The target is a DUF2528 family protein from Chromobacteriaceae, possibly just one domain of it: MAAERYTLSYLGDFEVVVEVDRSLATDEKLAMINDFWIDGDERLADADGDLLKAVLARLCCRVLSLSMETFDVKAAFEKGQEGWPRLDGEWGITLLSYDDFQLFHSDVEVKHG

The starting design is a 69-residue minibinder: GRWTPRERRAAQQELLGLQRELKRRARRAQDAGDDASVARYFAALRELLPLLQSDEPFNVPARRRELLQ

Folding the sequences together gives this model.
């Protein structure tokens, strides 16, 4: 199985790009992440029972909040975030990029002429 | 009162724009070696998260001006 890319967005604006290898990011690991904090059942229901979507939705929120505390969110996950694996592929989830102003198309204006 | 859904989304989008501006200023301060300004801008950023989650209306332009100082 090949790793697949997901683009997550908060309010259609703040974007996070991850890569997910489902051979490593098994339902058991995703359930451990979703169930670590309260309201896992609510998150899963909001995702229509799609456990990966529930985990990624919360991850986007966590990346946004961490981006308000540090320039390097990836390093913050490598140092340890309670309830999260490292985002270097350890559990099949790799943080590729997030909105730090330099690489997102939302800052691009396209004009014809 | 409470935000209407349209008002709340507009406020949240303005706050995400503010987040980008504060991060831009923090990065410029870091490049200049101005650690005090970096800390100030991140303190302002930490104040943004409860505002993004607020159901109670507030004056968005005024909070923007305050946090950018």
């Amino acid at each position: 199985m090949a790793a697949e890319r997901y683009t997550l967005s908060y309010l259609g604006d703040f974007e996070v790009v991850v890569e997910v290898d489902r051979s490593l990011a098994t339902d058991e690991k995703l359930a451990m992440i979703n169930d670590f904090w309260i309201d896992g059942d609510e998150r899963l229901a909001d995702a229509d029972g799609d456990l990966l979507k529930a985990v990624l939705a919360r991850l986007c929120c966590r990346v946004l909040s961490l981006s308000m505390e540090t320039f390097d969110v990836k390093a913050a996950f490598e140092k340890g975030q309670e309830g999260w694996p490292r985002l270097d592929g350890e559990w099949g989830i790799t943080l590729l990029s997030y909105d730090d102003f330099q690489l997102f198309h939302s800052d691009v204006e396209v004009k014809h002429g | 009162g409470r935000w209407t859904p349209r008002e709340r989304r507009a406020a949240q989008q303005e706050l995400l724009g503010l987040q980008r501006e504060l991060k831009r200023r923090a990065r410029r301060a870091q490049d200049a070696g101005d650690d005090a300004s970096v800390a100030r801008y991140f303190a302002a950023l930490r104040e943004l998260l409860p505002l993004l989650q607020s159901d109670e209306p507030f004056n968005v332009p005024a909070r923007r001006r305050e946090l950018l100082q």

The site on the target includes a helical stretch bearing Leu64, Ser65, Ser67, Met68 and Glu69, followed by a loop with Thr70 and Phe71. Nearby lie Tyr10, Leu11, Asp13 and Phe14, and another loop containing Asp99, Asp100 and Phe101. The binder meets this surface with two helices.

All structures and changes in binding described here come from prediction, not experiment. Each round modifies the reference, meaning the best design so far, and is compared with it.

## Round 1

What happens when R20M, R46M and L52D are made together? The binder's Arg20 forms salt bridges with the target's Asp13 and Asp99, bonds to the Asp13 backbone and touches Phe101. Binder residues Arg46 and Leu52 only graze the target.

Predicted binding is sharply reduced, and no reliable complex emerges. Losing Arg20's charge is a plausible cause, although the other substitutions may contribute. The starting design remains the reference.

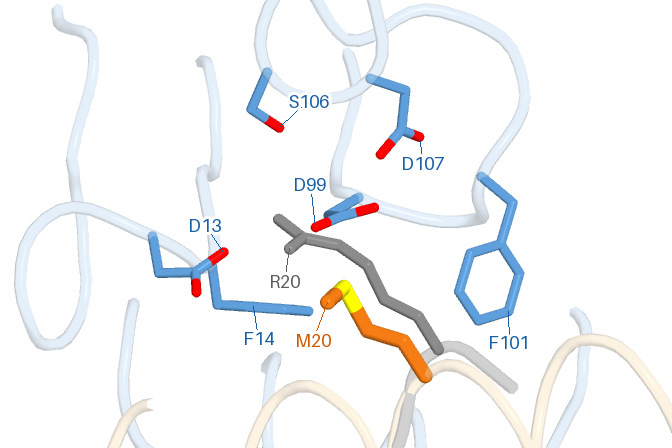
R20M overlaid on the reference pose near Asp13 and Asp99, with the old side chain gray, the new one orange and target residues blue. The close-ups each come from a single predicted structure, whose polar contacts are dashed; the text follows the consensus of the predictions, so the two can differ.

## Round 2

How does Q19H affect the interface? The binder's Gln19, in the first helix, rests against the target's Met68.

The variant ranks higher and becomes the reference. His19 keeps that contact, adds the target's Phe14 and Phe101, and hydrogen-bonds to Ser67. The binder's Lys23 also gains a bond to the target's Thr70 backbone. The ring probably fills this largely nonpolar spot better than glutamine does.

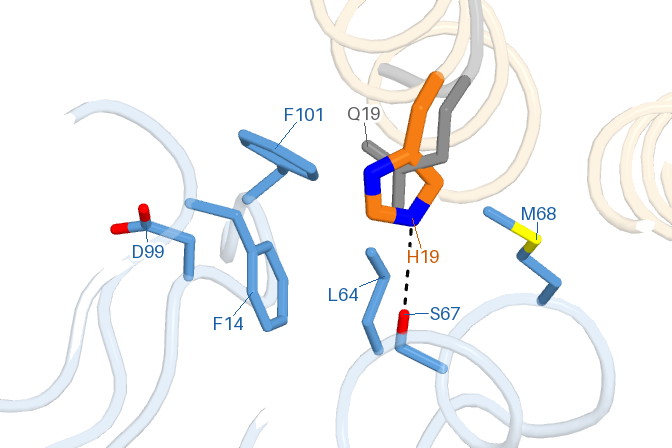
Q19H beside the target's Phe14, Ser67, Met68 and Phe101.

## Round 3

What does R28A do? The binder's Arg28 sits in the first helix and has no lasting contact with the target.

Predicted binding is essentially unchanged, and the substitution is not kept. Ala28 makes no steady contact either, so this side chain seems to matter little to the interface.

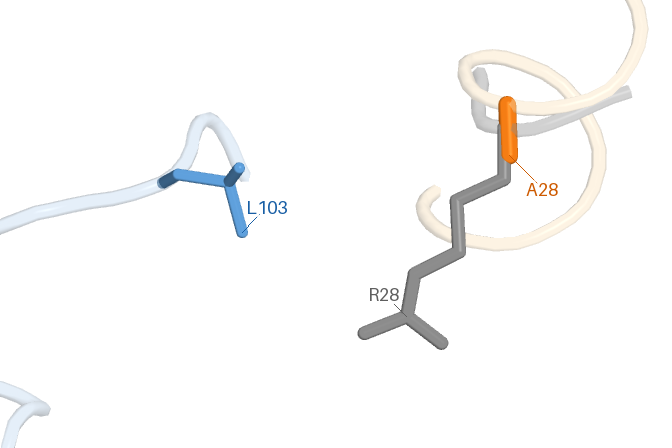
R28A with the target's Leu103.

## Round 4

How do R27Q, Q30E and F42L fare as a set? The binder's Arg27 and Gln30 both touch the target's Phe71, and Arg27 also meets Gln102. Phe42, in the binder's second helix, lies across target residues Met68 through Phe71.

The design ranks far lower, with no dependable binding pose, and is dropped. All three substitutions alter the surface around the target's Phe71 and may loosen its fit, but their effects cannot be separated here.

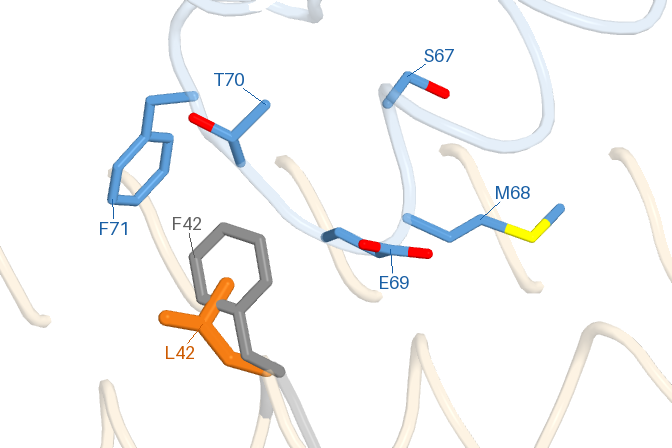
F42L overlaid on the reference pose, by the target's Met68, Glu69, Thr70 and Phe71.

## Round 5

What follows from L16R? The binder's Leu16 nestles among the target's Tyr10, Leu11, Asp13 and Leu64.

The substitution is predicted to destabilize the complex severely, leaving the binder's placement uncertain, and is discarded. Despite the nearby aspartate, this patch is mostly hydrophobic and probably cannot accommodate a long, charged side chain.

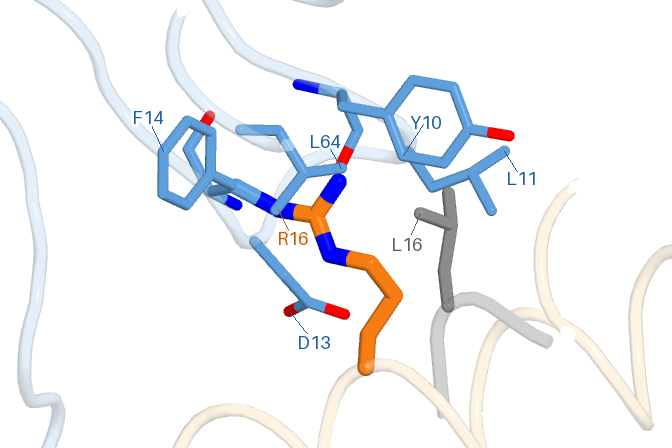
L16R among the target's Tyr10, Leu11, Asp13 and Leu64.

## Round 6

What is the effect of H19M? The binder's His19 touches the target's Phe14, Met68 and Phe101 and hydrogen-bonds to Ser67.

The two designs rank about equally, so histidine stays. Met19 contacts only the target's Met68. The binder's Gln12 and Leu16 also lose contacts, while its Lys23 and Leu52 gain some. These shifts may offset one another, and the bond to Ser67 appears dispensable.

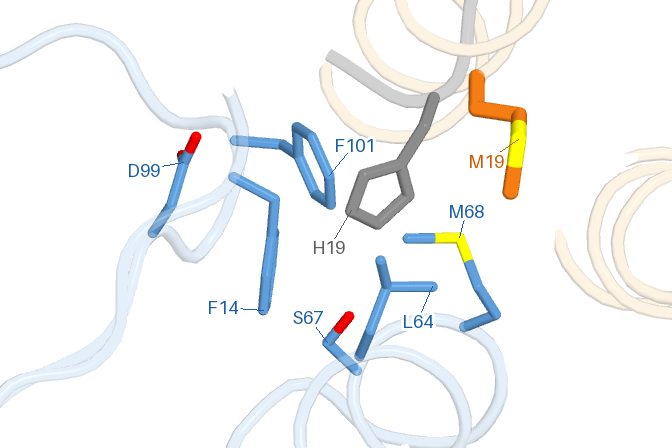
H19M near the target's Phe14, Ser67 and Met68.

## Round 7

How does the complex respond to K23R? The binder's Lys23, in the first helix, hydrogen-bonds to the target backbone at Ser67 and Thr70 and touches Phe101.

The modelled interface improves, and this becomes the reference. Arg23 gives up Phe101 but keeps those bonds, adds one to the target's Phe71 backbone and forms a salt bridge with Asp100. Arginine's broad guanidinium group can donate hydrogen bonds in several directions, which likely suits the backbone oxygens clustered at the end of the target's helix.

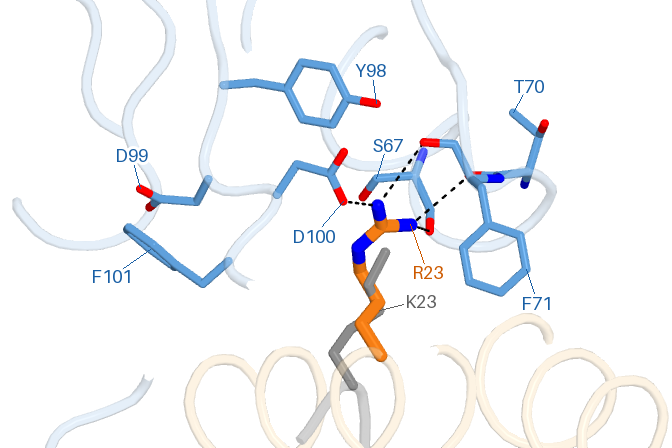
K23R with the target's Ser67, Thr70, Phe71 and Asp100.

## Round 8

What comes of F42K? The binder's Phe42 covers the target's Met68, Glu69, Thr70 and Phe71.

Predicted binding is greatly reduced, and no trustworthy pose is found, so the reference stands. Lysine could in principle pair with the target's Glu69, but a thin, charged chain is probably a poor replacement for a broad aromatic face.

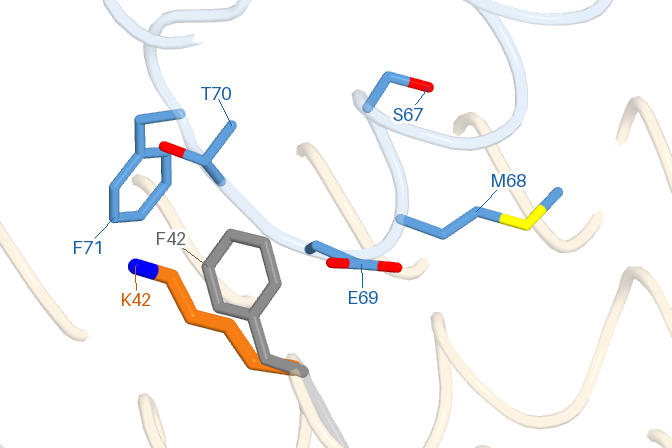
F42K overlaid on the reference pose, next to the target's Met68 through Phe71.

## Round 9

Where does P50V lead? The binder's Pro50 lies in the second helix, without steady contact with the target.

The variant ranks lower and is set aside. Val50 also stays clear of the target, while contacts shift elsewhere: the binder's Leu49 and Leu52 reach the target's Met68, and its Arg20 loses the bond to the target's Asp13 backbone. A change in helix shape is possible, but the contacts do not clearly explain the result.

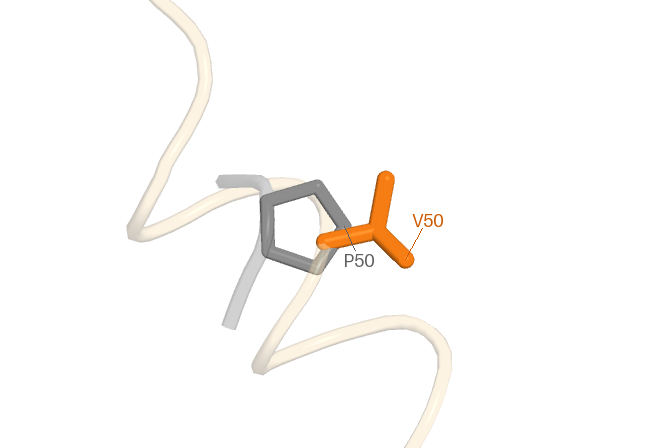
P50V, with no target residue near enough to draw.

## Round 10

What does R23Q change? The binder's Arg23 bonds to the target backbone at Ser67, Thr70 and Phe71 and pairs with Asp100.

The modelled interface deteriorates markedly, and arginine stays. Gln23 keeps only the bond to Ser67. The binder's Arg20 also loses its links to the target's Asp13 backbone and Asp99. Shorter and uncharged, glutamine seems unable to tie the target's helix end to the acidic loop.

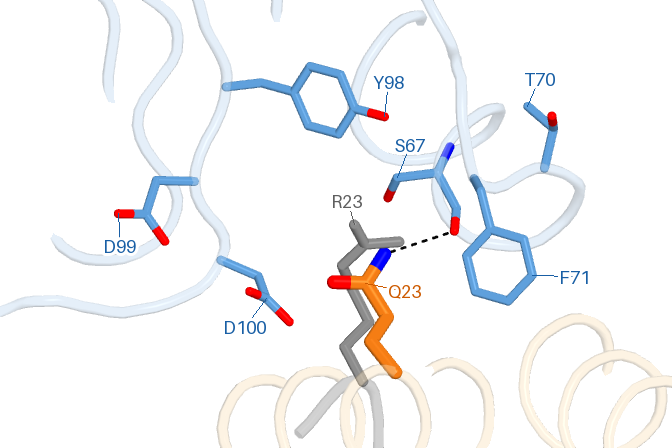
R23Q near the target's Ser67, Thr70, Phe71 and Asp100.

## Round 11

How do R23K, F42R and R46S behave together? The binder's Arg23 links the target's helix end to Asp100, its Phe42 spans target residues Met68 through Phe71, and its Arg46 touches the target's Glu69.

The combination ranks far lower, has no well-defined pose and is not kept. It reverses the substitution from round 7 and again puts a charge at position 42. Both probably hurt, while the part played by R46S is unknown.

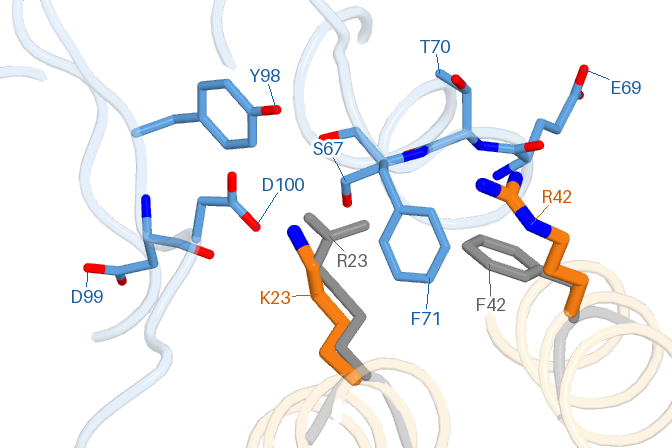
R23K and F42R overlaid on the reference pose, with the target's Ser67, Glu69, Phe71 and Asp100.

## Round 12

What results from R24L? The binder's Arg24, in the first helix, forms a salt bridge with the target's Asp107.

Predicted binding is about the same, and the reference is retained. Leu24 leans on the target's Phe101 instead, so a hydrophobic contact may make up for the lost ion pair.

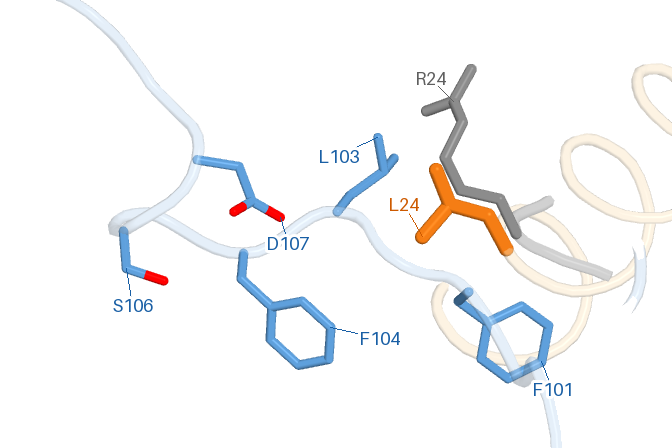
R24L near the target's Phe101 and Asp107.

## Round 13

What happens with L16A, F42H and L49Y? The binder's Leu16 occupies the patch around the target's Leu11 and Leu64, its Phe42 covers target residues Met68 through Phe71, and its Leu49 touches the target's Ser65.

Together they are predicted to destabilize the complex strongly, and no convincing pose remains. The reference is kept. Alanine and histidine likely strip hydrophobic surface from both helices, though no single substitution can be blamed.

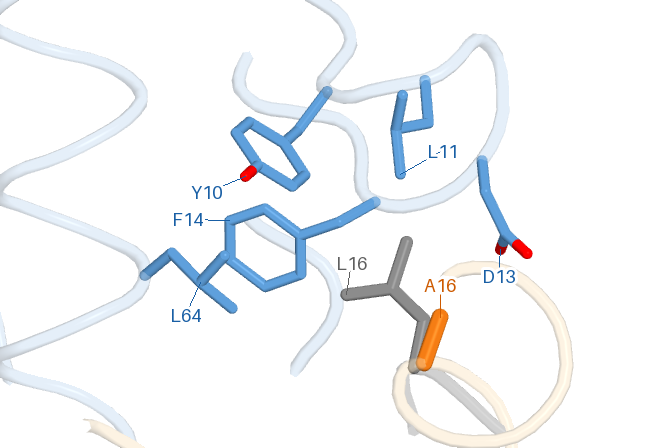
L16A overlaid on the reference pose, among the target's Tyr10, Leu11 and Leu64.

## Round 14

How does R20D fare? The binder's Arg20 pairs with the target's Asp13 and Asp99, bonds to the Asp13 backbone and touches Phe101 and Phe104.

Predicted binding is reduced, so the substitution is dropped. Asp20 only brushes the target's Asp99 and Phe101. It is short and brings negative charge to an acidic patch, which probably accounts for the decline.

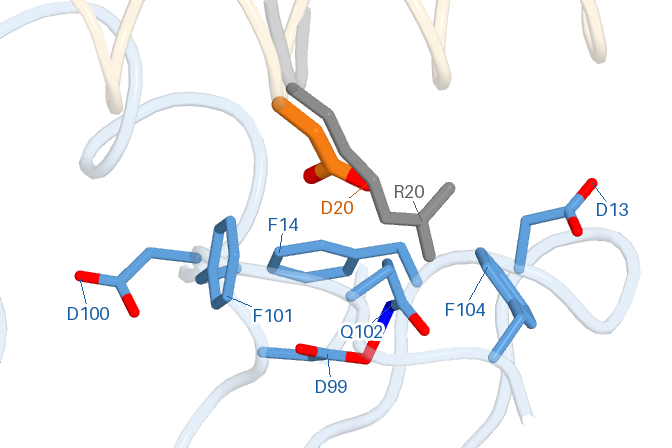
R20D with the target's Asp13, Asp99 and Phe101.

## Round 15

What do H19R, R27W and Q53M do in combination? The binder's His19 touches the target's Phe14, Leu64 and Met68 and bonds to Ser67. Its Arg27 meets the target's Phe71 and pairs with Asp100, while its Gln53 has no steady partner.

The design ranks higher, and all three substitutions enter the reference. Arg19 keeps the target's Phe14, Ser67 and Met68, and adds a salt bridge and a backbone hydrogen bond with Asp99. Trp27 gives up the salt bridge and lies against the target's Phe71 and Gln102. Met53 makes no lasting contact. Charge pairing at 19 and aromatic packing at 27 are both plausible contributors, but neither is tested alone.

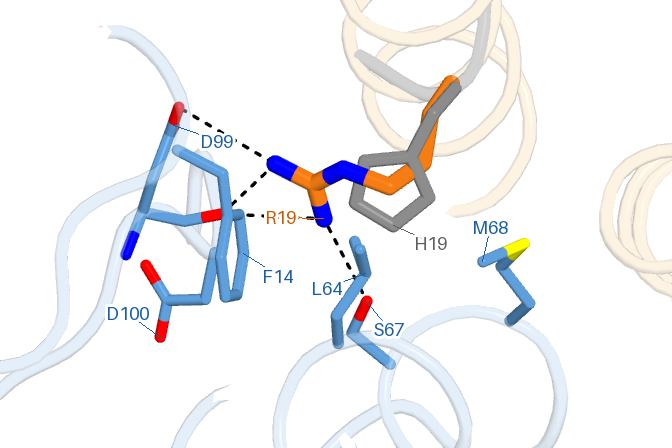
H19R beside the target's Phe14, Ser67, Met68 and Asp99.

## Round 16

What follows from L16I, F42A and L45K? The binder's Leu16 now touches the target's Asp13, Phe14 and Leu64. Its Phe42 spans target residues Met68 through Phe71, and its Leu45 also rests on Met68.

The variant ranks far lower, cannot be placed reliably and is discarded. Removing a ring and adding a charge probably spoil the hydrophobic cover over the target's Met68. The effect of the milder L16I cannot be read separately.

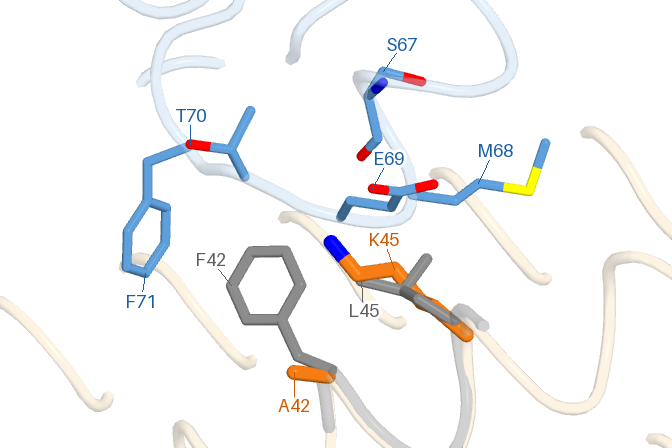
F42A and L45K overlaid on the reference pose, by the target's Met68 and Phe71.

## Round 17

How do R23N, R46K and L49H affect the complex? The binder's Arg23 bonds to the target backbone at Ser67, Thr70, Phe71 and Asp100. Its Arg46 skims the target's Met68 and Glu69, and its Leu49 meets the target's Ser65.

Predicted binding is heavily reduced, with no credible pose, and the reference holds. Like glutamine in round 10, asparagine probably lacks the reach and charge that position 23 needs, though the other substitutions may add to the loss.

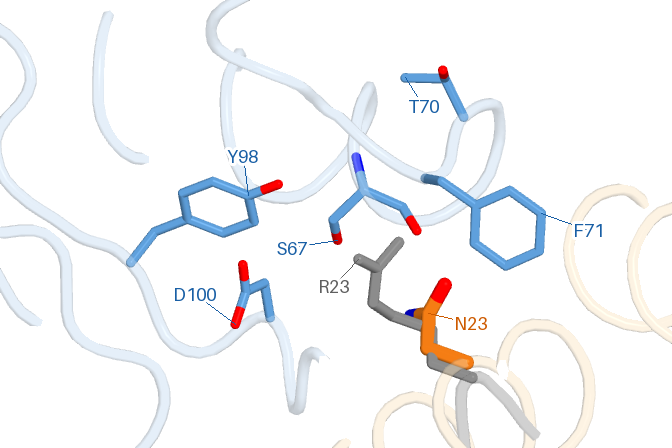
R23N overlaid on the reference pose, near the target's Ser67, Thr70, Phe71 and Asp100.

## Round 18

What does F42L do on its own? The binder's Phe42 still lies across the target's Met68, Glu69, Thr70 and Phe71.

The modelled interface deteriorates greatly, and phenylalanine stays. Leu42 touches only Phe71, and the binder's Leu52 loses the target's Met68. New hydrogen bonds from the binder's Arg23 and Arg46 do not compensate. Hydrophobicity alone seems insufficient here, and the ring's breadth likely matters.

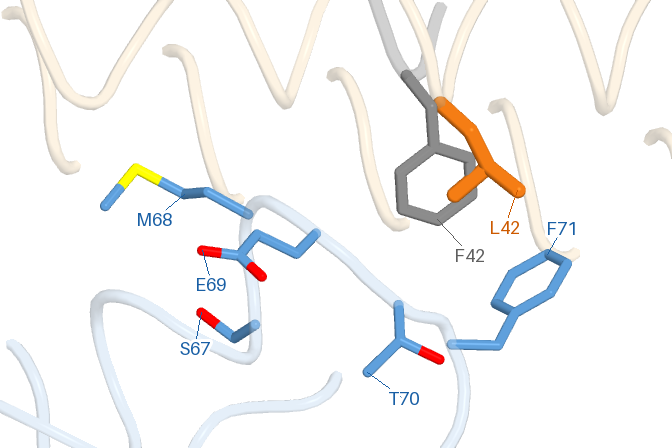
F42L with the target's Met68, Glu69, Thr70 and Phe71.

## Round 19

What comes of R19H, A26S and V38E? The binder's Arg19 engages the target's Phe14, Ser67, Met68 and Asp99, while its Ala26 and Val38 both touch the target's Phe71.

The set ranks far lower, yields no settled pose and is not kept. Histidine served at position 19 in earlier references, so suspicion falls more on the polar serine and charged glutamate beside the target's Phe71, though neither is isolated.

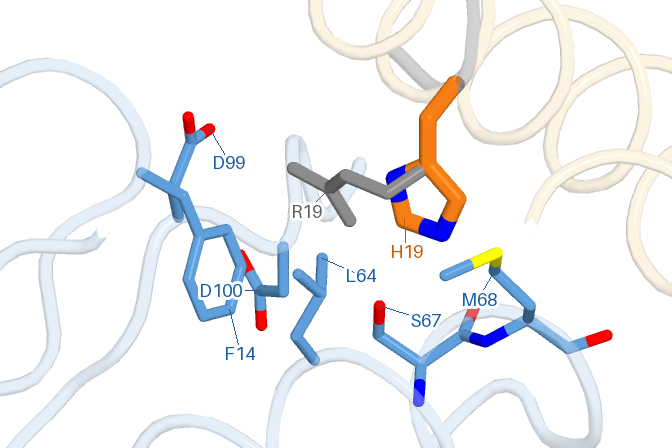
R19H overlaid on the reference pose, near the target's Phe14, Ser67, Met68 and Asp99.

## The final design

The best design is the reference from round 15: GRWTPRERRAAQQELLGLRRELRRRAWRAQDAGDDASVARYFAALRELLPLLMSDEPFNVPARRRELLQ

It differs from the start by Q19R, K23R, R27W and Q53M, ranks far higher, and has a confidently predicted interface.

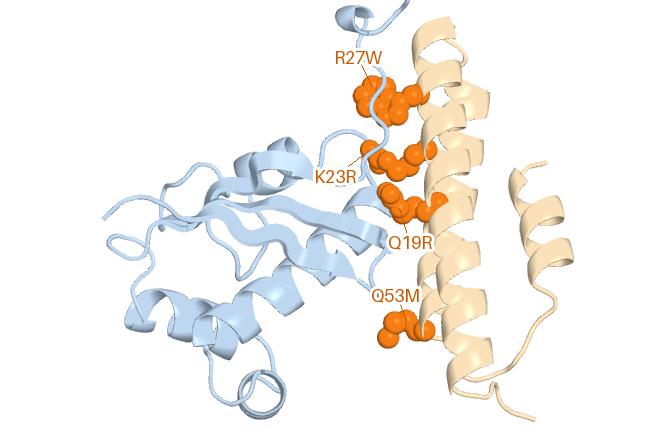
The final complex, with the target pale blue, the binder pale orange and side chains that differ from the start as orange spheres.

## What this target wants

The predictions favor hydrophobic cover over the target's Met68 and Phe71. The binder's Phe42 spans both, and neither leucine nor lysine can replace it. Binder residues Leu45, Leu48 and Leu52 surround Met68, while Ala26, Trp27, Gln30 and Val38 surround Phe71. The binder's Leu16 holds a separate patch by the target's Phe14 and Leu64.

They also favor long, positive side chains on the first helix. Arginine at 23 outranks lysine and glutamine, bonding to the target backbone around Ser67, Thr70 and Phe71. Arginine at 20 pairs with the target's Asp13 and Asp99. Position 19 is more permissive: histidine and methionine rank alike, and arginine, which reaches Asp99, is part of the best design. Positions 24 and 28 each tolerate the substitution tried.

The predictions argue against charge at 16 or 42, a smaller side chain at 42, a shorter neutral one at 23 and an acid at 20. With less certainty, they discourage new charges beside the target's Met68 and Phe71. They also favor keeping the binder's Pro50 over valine, even though it makes no steady contact with the target.